User: What chemical problem does this site on the cupin domain-containing protein from Eubacteriales pose for a nanobody?

Target: MNNVPFTLSQVRPIRDAMTVSRPSGLGYGVPVTWFSLGAGTSITPEYYDCTTLYLGGEGNGKFLLGVDGQEVSVKPGEVLYVPPKTLCGTKTDSGMIYTEIILKKENFTMNNIIKAGQPTELKNLISYEEGSIANLDIAHADNMKFVLMAFDEGTGLTPHRAPGNAILTALEGKAIIGYEGKDYELNAGESFRFDKNGLHSVTAQGKFKMSLLLVIE

Starting nanobody: QVQLQESGGGLVQPGGSLRLSCAASGRTFSDYSMGWFRQAPGKGREFVASINWSGSNTDYTDSVKGRFTISRDNAKNTMYLQMNNLKPEDTATYYCARGGKYSPFWYPEIYSHWGQGTQVTVSS

Predicted complex (target, then binder):
């Protein structure tokens, strides 16, 4: 994946009668995998010994949780927290895309504002603060951080080098992403990959909310 | 309203140790994450270490891992940086900073309040 704005549908389009998964390549210690399910397909419920997070993407579908198969929908911009040893499957009538994040147990902490089994709209968890950049931790471990940021108008992050591979996702509004000497407009629903040591900046264009998933190897 | 005051800097030989303190005024210290940054002459401000409100989440820049330890005592409204095995490249003015409650992080722009700095010089 090159360092340009992207959507999941661009990198993993929904294809008729197919179920496809691909690793994002962020790092082995925190597997981040993109799933694309064609219309009328499903993935049989399975579980992990560790916590998983699911990020909703384009399309429509259901997550099937627990032995009872409780159905929940995870929309774009929402996160679903699935505790260890919880059966989780998916199904879709019309096609769906989502991200799976596997959080191994070593030194892992989940913000308790995220309730297990309850899809949660990420942008609603964080509010703008006048003249500043608000920051909220969703999950962290020695080798990963998943954070939200809310940029008031006129704020931004000056150029810095990334300590690991990261995916930035615009949740609300737009920003200019500077990366290795080039500027890119990033709009809500789009993502941007920062490679480790990549020189990046973020300049809000109006008010802007984002998530950042960082994996440190 | 919050004021941050660093102390504990000084001159030390290579291999030596120092402990920096950051005393915070105000009654909400335990609601916030904190960080240490440093700035050497002719260089930009560099992230050193951060700690969340409870002390359960810490981060370090690569060059200080294993040598520096960030900690906090919420009853005393004080954050610390224990600096062991100091090297000449650690010479800088060290600043403490206060950010949001849950999210210590390496971007200086997320920190809303800054101390005035304390000088650390590592020289033979």

Reply: Its strands and loops mix hydrophobic side chains with charges, histidines and exposed backbone, so a binder must cover greasy patches without stranding polar groups. With both chains numbered sequentially, the nanobody's CDR2 starts beside target His140 and Lys145, while CDR3 stretches from target Asn135 across Val147 and Met149 to His160. Nothing here is measured in a lab: the structures are predicted, and each effect is judged from the modelled interface.

User: What does S103T in CDR3 do in the first round?

Reply: It is predicted to be tolerated. Binder Ser103 hydrogen-bonds with target Asn135 and the Asp137 backbone. Threonine gives up Asn135 but bonds to Asp137 and touches Lys145, perhaps an even trade. The parent sequence, meaning the best so far, is unchanged.

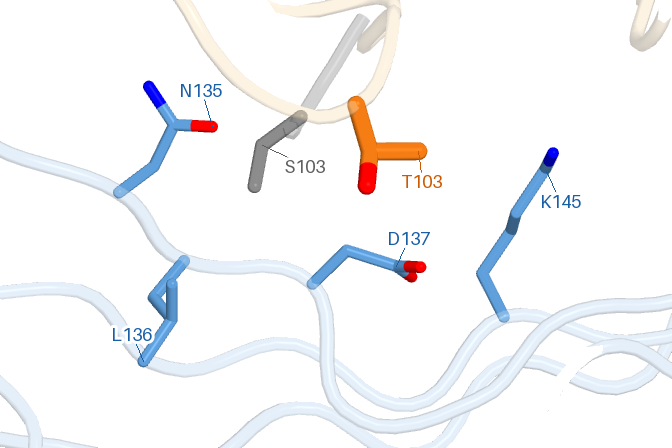
S103T is shown near target Asn135, Asp137 and Lys145, with the old side chain gray, the new one orange and target residues blue. Each close-up shows one of several predicted models, with close polar atoms joined by dashes; the text follows the consensus of the predictions, so the two can differ.

User: And I110R, further along CDR3?

Reply: It ranks far lower and is dropped. Binder Ile110 only grazes target Ile133 and Asn135. With arginine there is no reliable pose, so a poor fit of its long, charged side chain is only a guess.

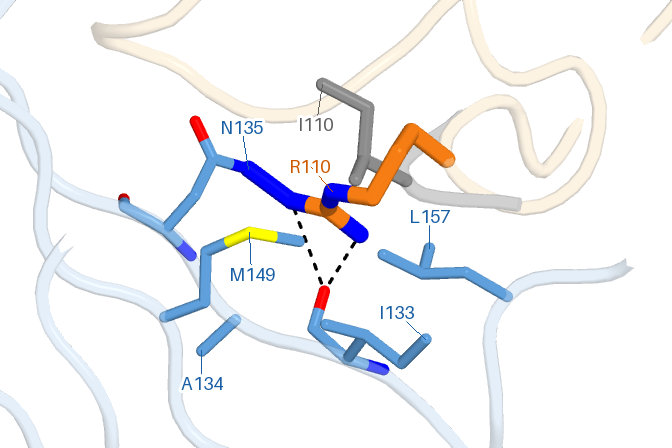
I110R is shown near target Ile133, Asn135 and Met149.

User: What about N57Y in CDR2 together with I110V?

Reply: Predicted affinity increases greatly, and both enter the parent sequence. Like the asparagine, binder Tyr57 touches target His140 and hydrogen-bonds to Lys145, but its ring also reaches Asp137. Val110 settles against target Ile133. Binder Lys101 and Tyr102 gain contacts with the target's Ile126–Glu129 loop, while Phe105 loses target Met149 and Trp106 loses His200. Neither substitution can be credited alone.

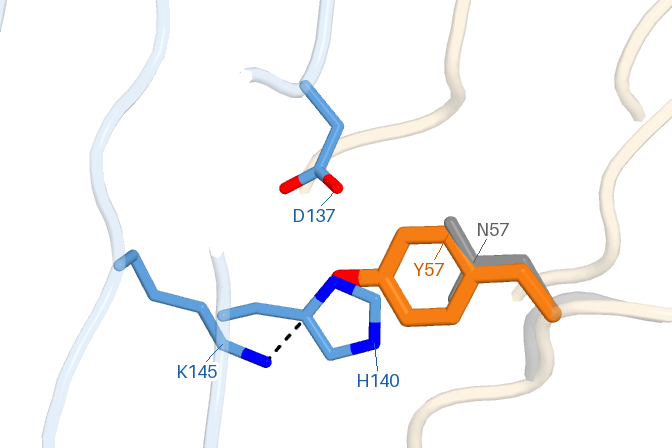
N57Y is shown near target Asp137, His140 and Lys145, with the old binder laid onto the new pose.

User: How does W106F in CDR3 fare?

Reply: It is predicted to be advantageous and is kept. Binder Trp106 rests on target Pro163, whereas phenylalanine also meets Lys145 and Leu214, and neighboring Phe105 regains target Met149. The smaller ring seems to fit this largely nonpolar patch more closely.

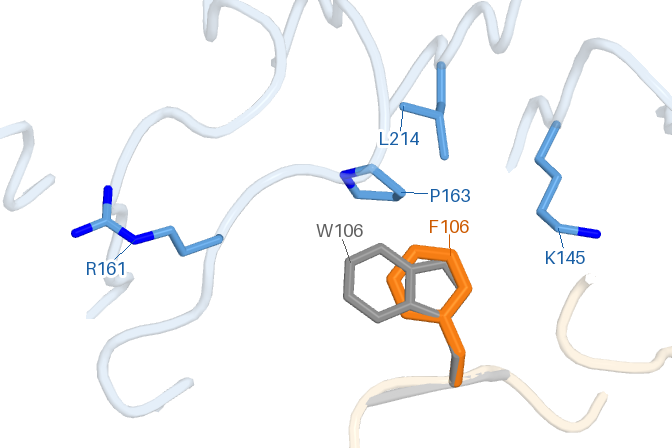
W106F is shown among target Lys145, Pro163 and Leu214.

User: What happens with E109Y in CDR3?

Reply: Predicted affinity decreases sharply, so glutamate stays. Binder Glu109 lies against target Leu157 and hydrogen-bonds to His160 and to Thr158's side chain and backbone. The variant has no trustworthy pose, but a bulky phenol probably cannot reproduce the carboxylate's bonds.

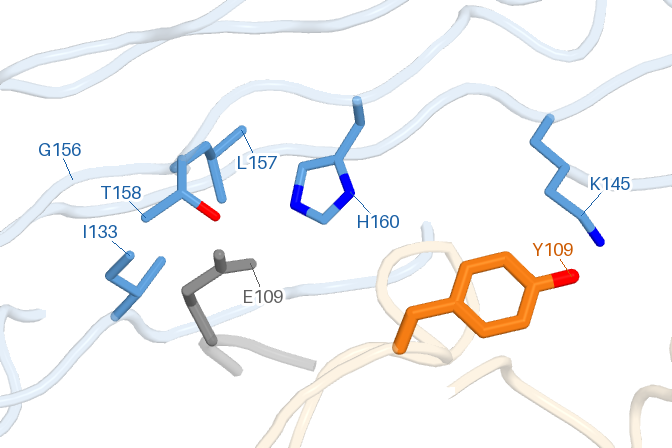
E109Y is shown near target Leu157, Thr158 and His160, with the variant laid onto the earlier design's pose.

User: Suppose Y57S is combined with S103T?

Reply: The pair ranks much lower and is discarded. Binder Ser57 hydrogen-bonds to target His140 but lacks the ring that covered it and Asp137. Thr103 loses serine's bonds to target Asn135 and Asp137, and contacts with the Ile126–Glu129 loop disappear. The earlier tolerance of S103T casts suspicion on Y57S, although that was in a different parent sequence.

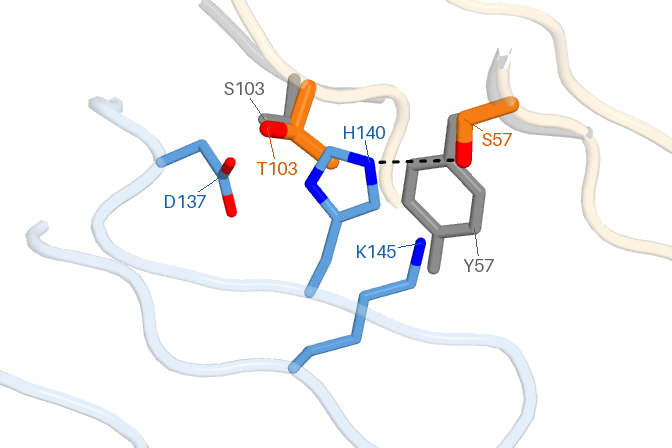
The Y57S and S103T variant is shown near target Asp137, His140 and Lys145, with the old binder laid onto the new pose.

User: Does K101R in CDR3 matter?

Reply: It ranks about level, and lysine is retained. Either binder residue hydrogen-bonds to target Glu129 through its backbone, which may explain why exchanging the positive side chains matters little. Binder Glu109 also gains contact with target His160, without evident benefit.

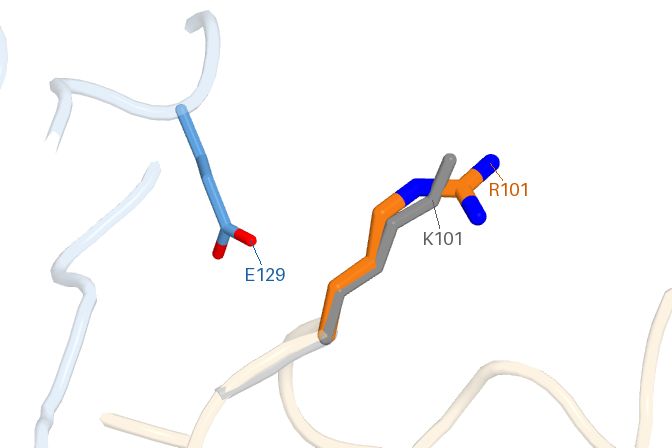
K101R is shown beside target Glu129.

User: And Y102I next door?

Reply: It is predicted to be severely damaging and is not kept. Binder Tyr102 spans target Ile126, Glu129, Ala134 and Leu136 and hydrogen-bonds to the Ser127 backbone. Isoleucine retains only Leu136, and binder Ser103 loses its main-chain bond with target Asn135. Hydrophobicity without tyrosine's reach and hydroxyl appears insufficient.

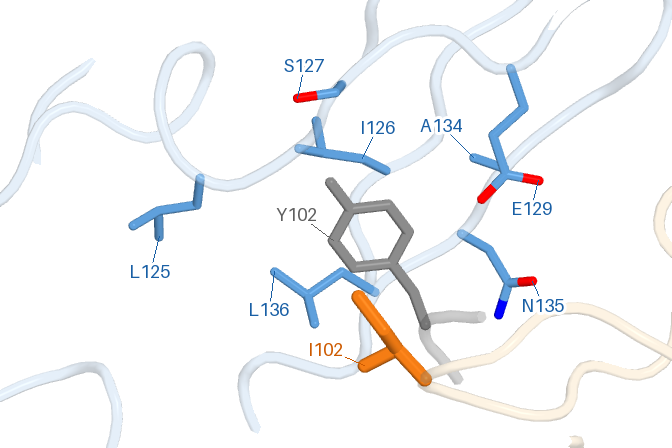
Y102I is shown near target Ile126, Ser127, Ala134 and Leu136.

User: What comes of F105W with Y107W, both in CDR3?

Reply: The design ranks far lower, and neither is adopted. Binder Trp105 keeps phenylalanine's contacts with target Lys145, Val147, Met149 and Leu212, trading Asn135 for Leu214. Trp107 adds target Leu212 but loses tyrosine's hydrogen bond to His200. Binder positions 57, 101 and 102 also lose contacts. The larger rings may prevent the rest from seating, but the blame cannot be divided.

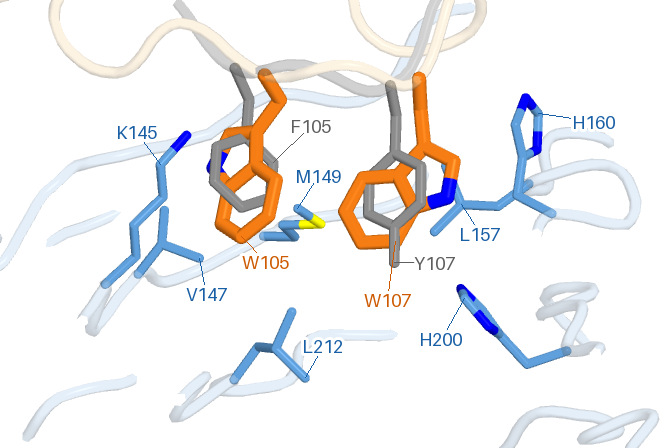
F105W and Y107W are shown among target Val147, Met149, His200 and Leu212.

User: What about Y107R on its own?

Reply: Predicted affinity is essentially unchanged, and tyrosine stays. Binder Tyr107 touches target Met149, Leu157, His160 and His200, hydrogen-bonding to the last. Arginine keeps only Leu157 and His160, and binder Phe105 and Phe106 shed contacts too. The contacts do not explain this tolerance.

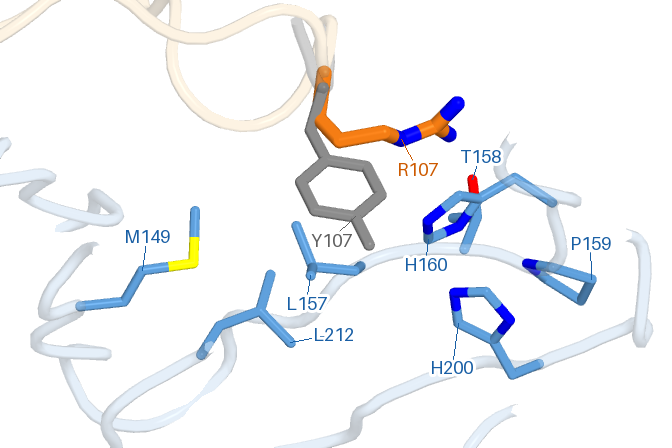
Y107R is shown near target Met149, Leu157, His160 and His200.

User: What does W53S in CDR2 bring?

Reply: It ranks higher and joins the parent sequence. Neither tryptophan nor serine at this binder position touches the target consistently. Binder Glu109 gains contact with target His160, but it also does so with the neutral K101R. Any benefit is presumably indirect.

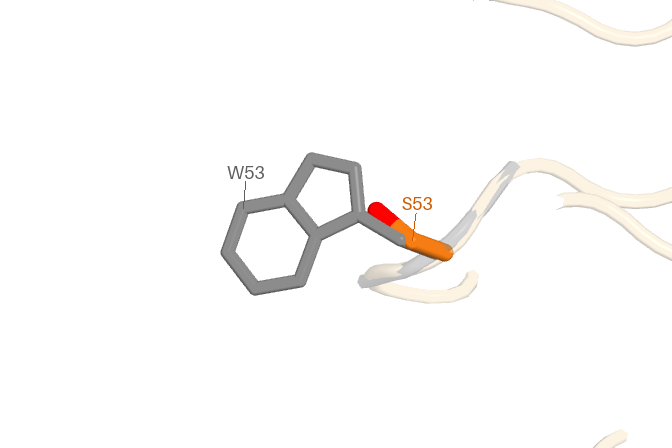
W53S is shown with no target residue close enough to be drawn.

User: How about F105L in the next round?

Reply: Predicted affinity decreases, so it is set aside. In the current parent sequence, binder Phe105 touches target Asn135, Lys145, Val147 and Leu212. Leucine picks up Met149 but loses Lys145 and Leu212, suggesting that it is too small to span the patch.

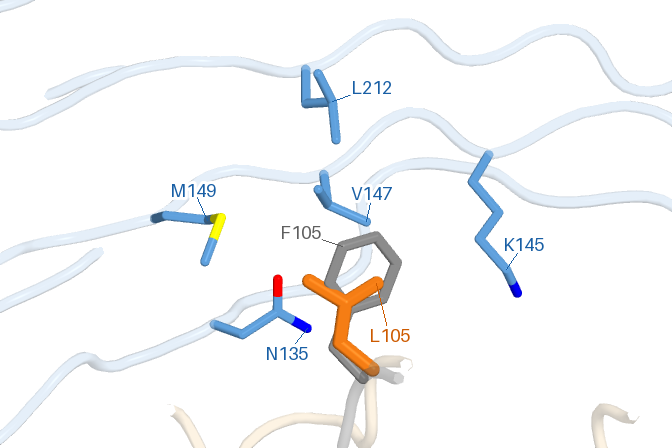
F105L is shown among target Lys145, Val147, Met149 and Leu212.

User: And D59F in CDR2?

Reply: It is predicted to be highly damaging, and aspartate remains. Binder Asp59 forms a salt bridge with target Lys145. Phenylalanine instead meets Pro163, Leu214 and Ile216 in a shifted pose, where binder Asp62 pairs with target Lys196 but Tyr57, Lys101 and Tyr102 lose contacts. The original charge pair likely helps position the nanobody.

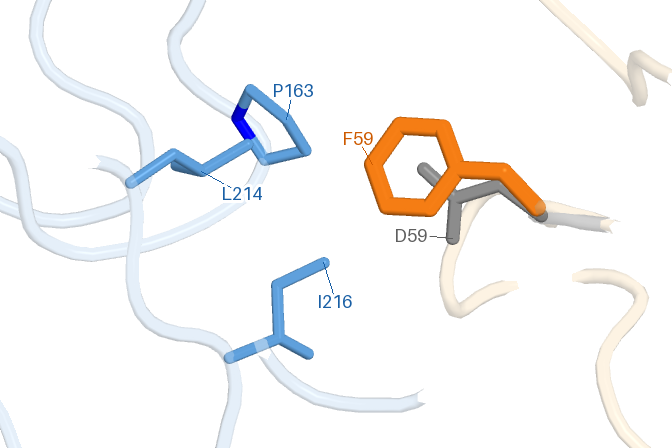
D59F is shown near target Pro163, Leu214 and Ile216, with the old binder laid onto the new pose.

User: What is the effect of F106N?

Reply: It ranks much lower and is dropped. Binder Phe106 covers target Lys145, Pro163 and Leu214, while asparagine makes no lasting contact. Binder Tyr107 also exchanges its bond to target His200 for one to His160. A short amide is probably too small and polar here.

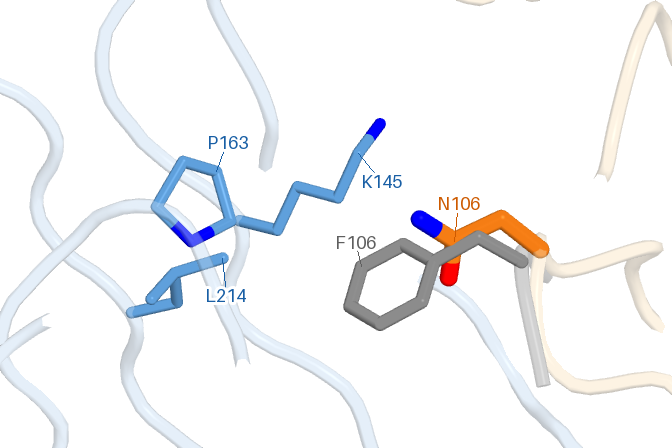
F106N is shown near target Lys145, Pro163 and Leu214.

User: How does Y102E compare with the parent sequence?

Reply: Predicted affinity decreases steeply, so tyrosine stays. Like isoleucine, glutamate at this binder position keeps only target Leu136, and the flanking Lys101 and Ser103 lose backbone bonds. Repulsion from target Glu129 may contribute, but losing the tyrosine ring and hydroxyl would account for both variants.

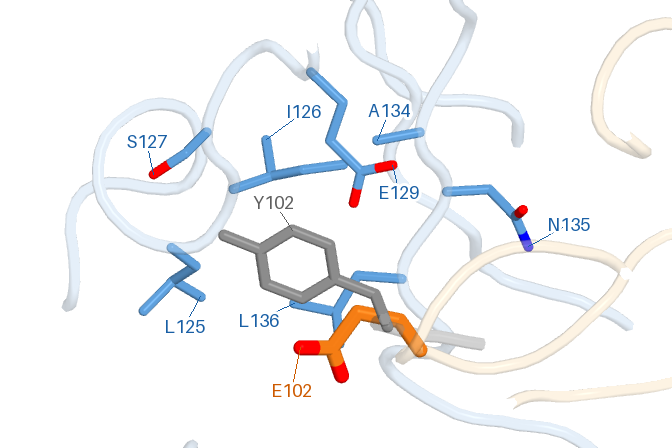
Y102E is shown near target Ile126, Ser127, Glu129 and Leu136.

User: And F105H?

Reply: It is predicted to be damaging and is not carried forward. Binder His105 touches target Asn135, Val147 and Met149 but, like leucine, misses the Lys145 and Leu212 that phenylalanine reaches. Aromaticity alone seems inadequate in a smaller, more polar ring.

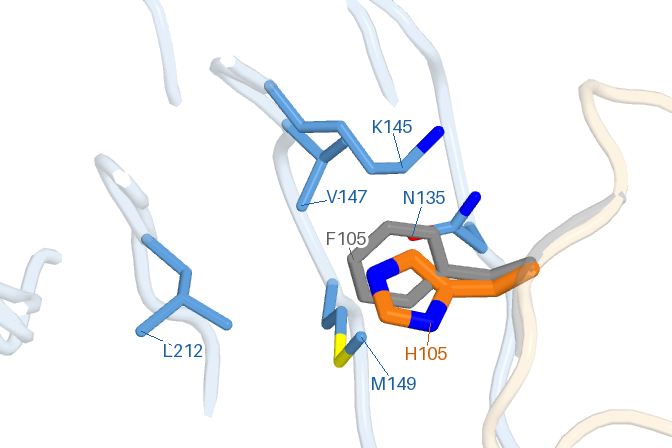
F105H is shown among target Lys145, Val147, Met149 and Leu212.

User: Which design is best overall, and what does this target want from a binder?

Reply: The best carries W53S, N57Y, W106F and I110V. It ranks far higher than the start, with a confidently predicted interface.

Final nanobody: QVQLQESGGGLVQPGGSLRLSCAASGRTFSDYSMGWFRQAPGKGREFVASINSSGSYTDYTDSVKGRFTISRDNAKNTMYLQMNNLKPEDTATYYCARGGKYSPFFYPEVYSHWGQGTQVTVSS

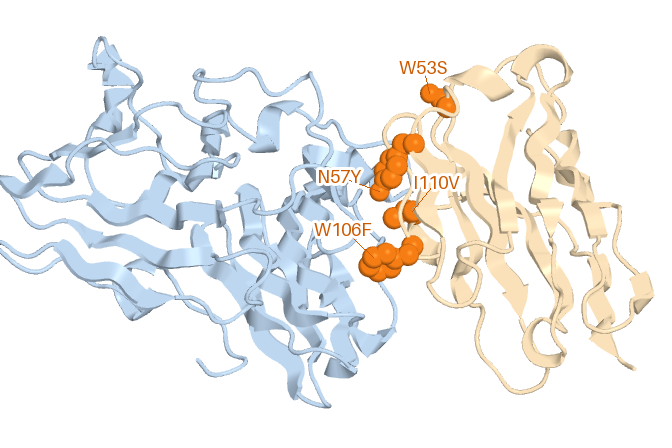
The whole final complex is shown with the target pale blue, the binder pale orange and side chains that differ from the start as orange spheres.

The predictions favor an aromatic CDR3 surface held by polar anchors. Binder Tyr102 reaches the target's Ile126–Glu129 loop, while phenylalanines at binder positions 105 and 106 cover target Val147, Leu212, Pro163 and Leu214. Binder Asp59 supplies a negative charge for target Lys145, Glu109 accepts hydrogen bonds from target Thr158 and His160, and Ser103 bonds along the Asn135–Asp137 strand.

Binder Tyr57 and Val110 are favored as a pair, and serine is preferred to tryptophan at 53, for unclear reasons. Binder positions 101 and 107 tolerate arginine. The predictions argue against replacing Asp59 or Glu109 with aromatics, putting arginine at 110, shrinking the rings at 102, 105 or 106, and combining either Ser57 with Thr103 or tryptophans at 105 and 107.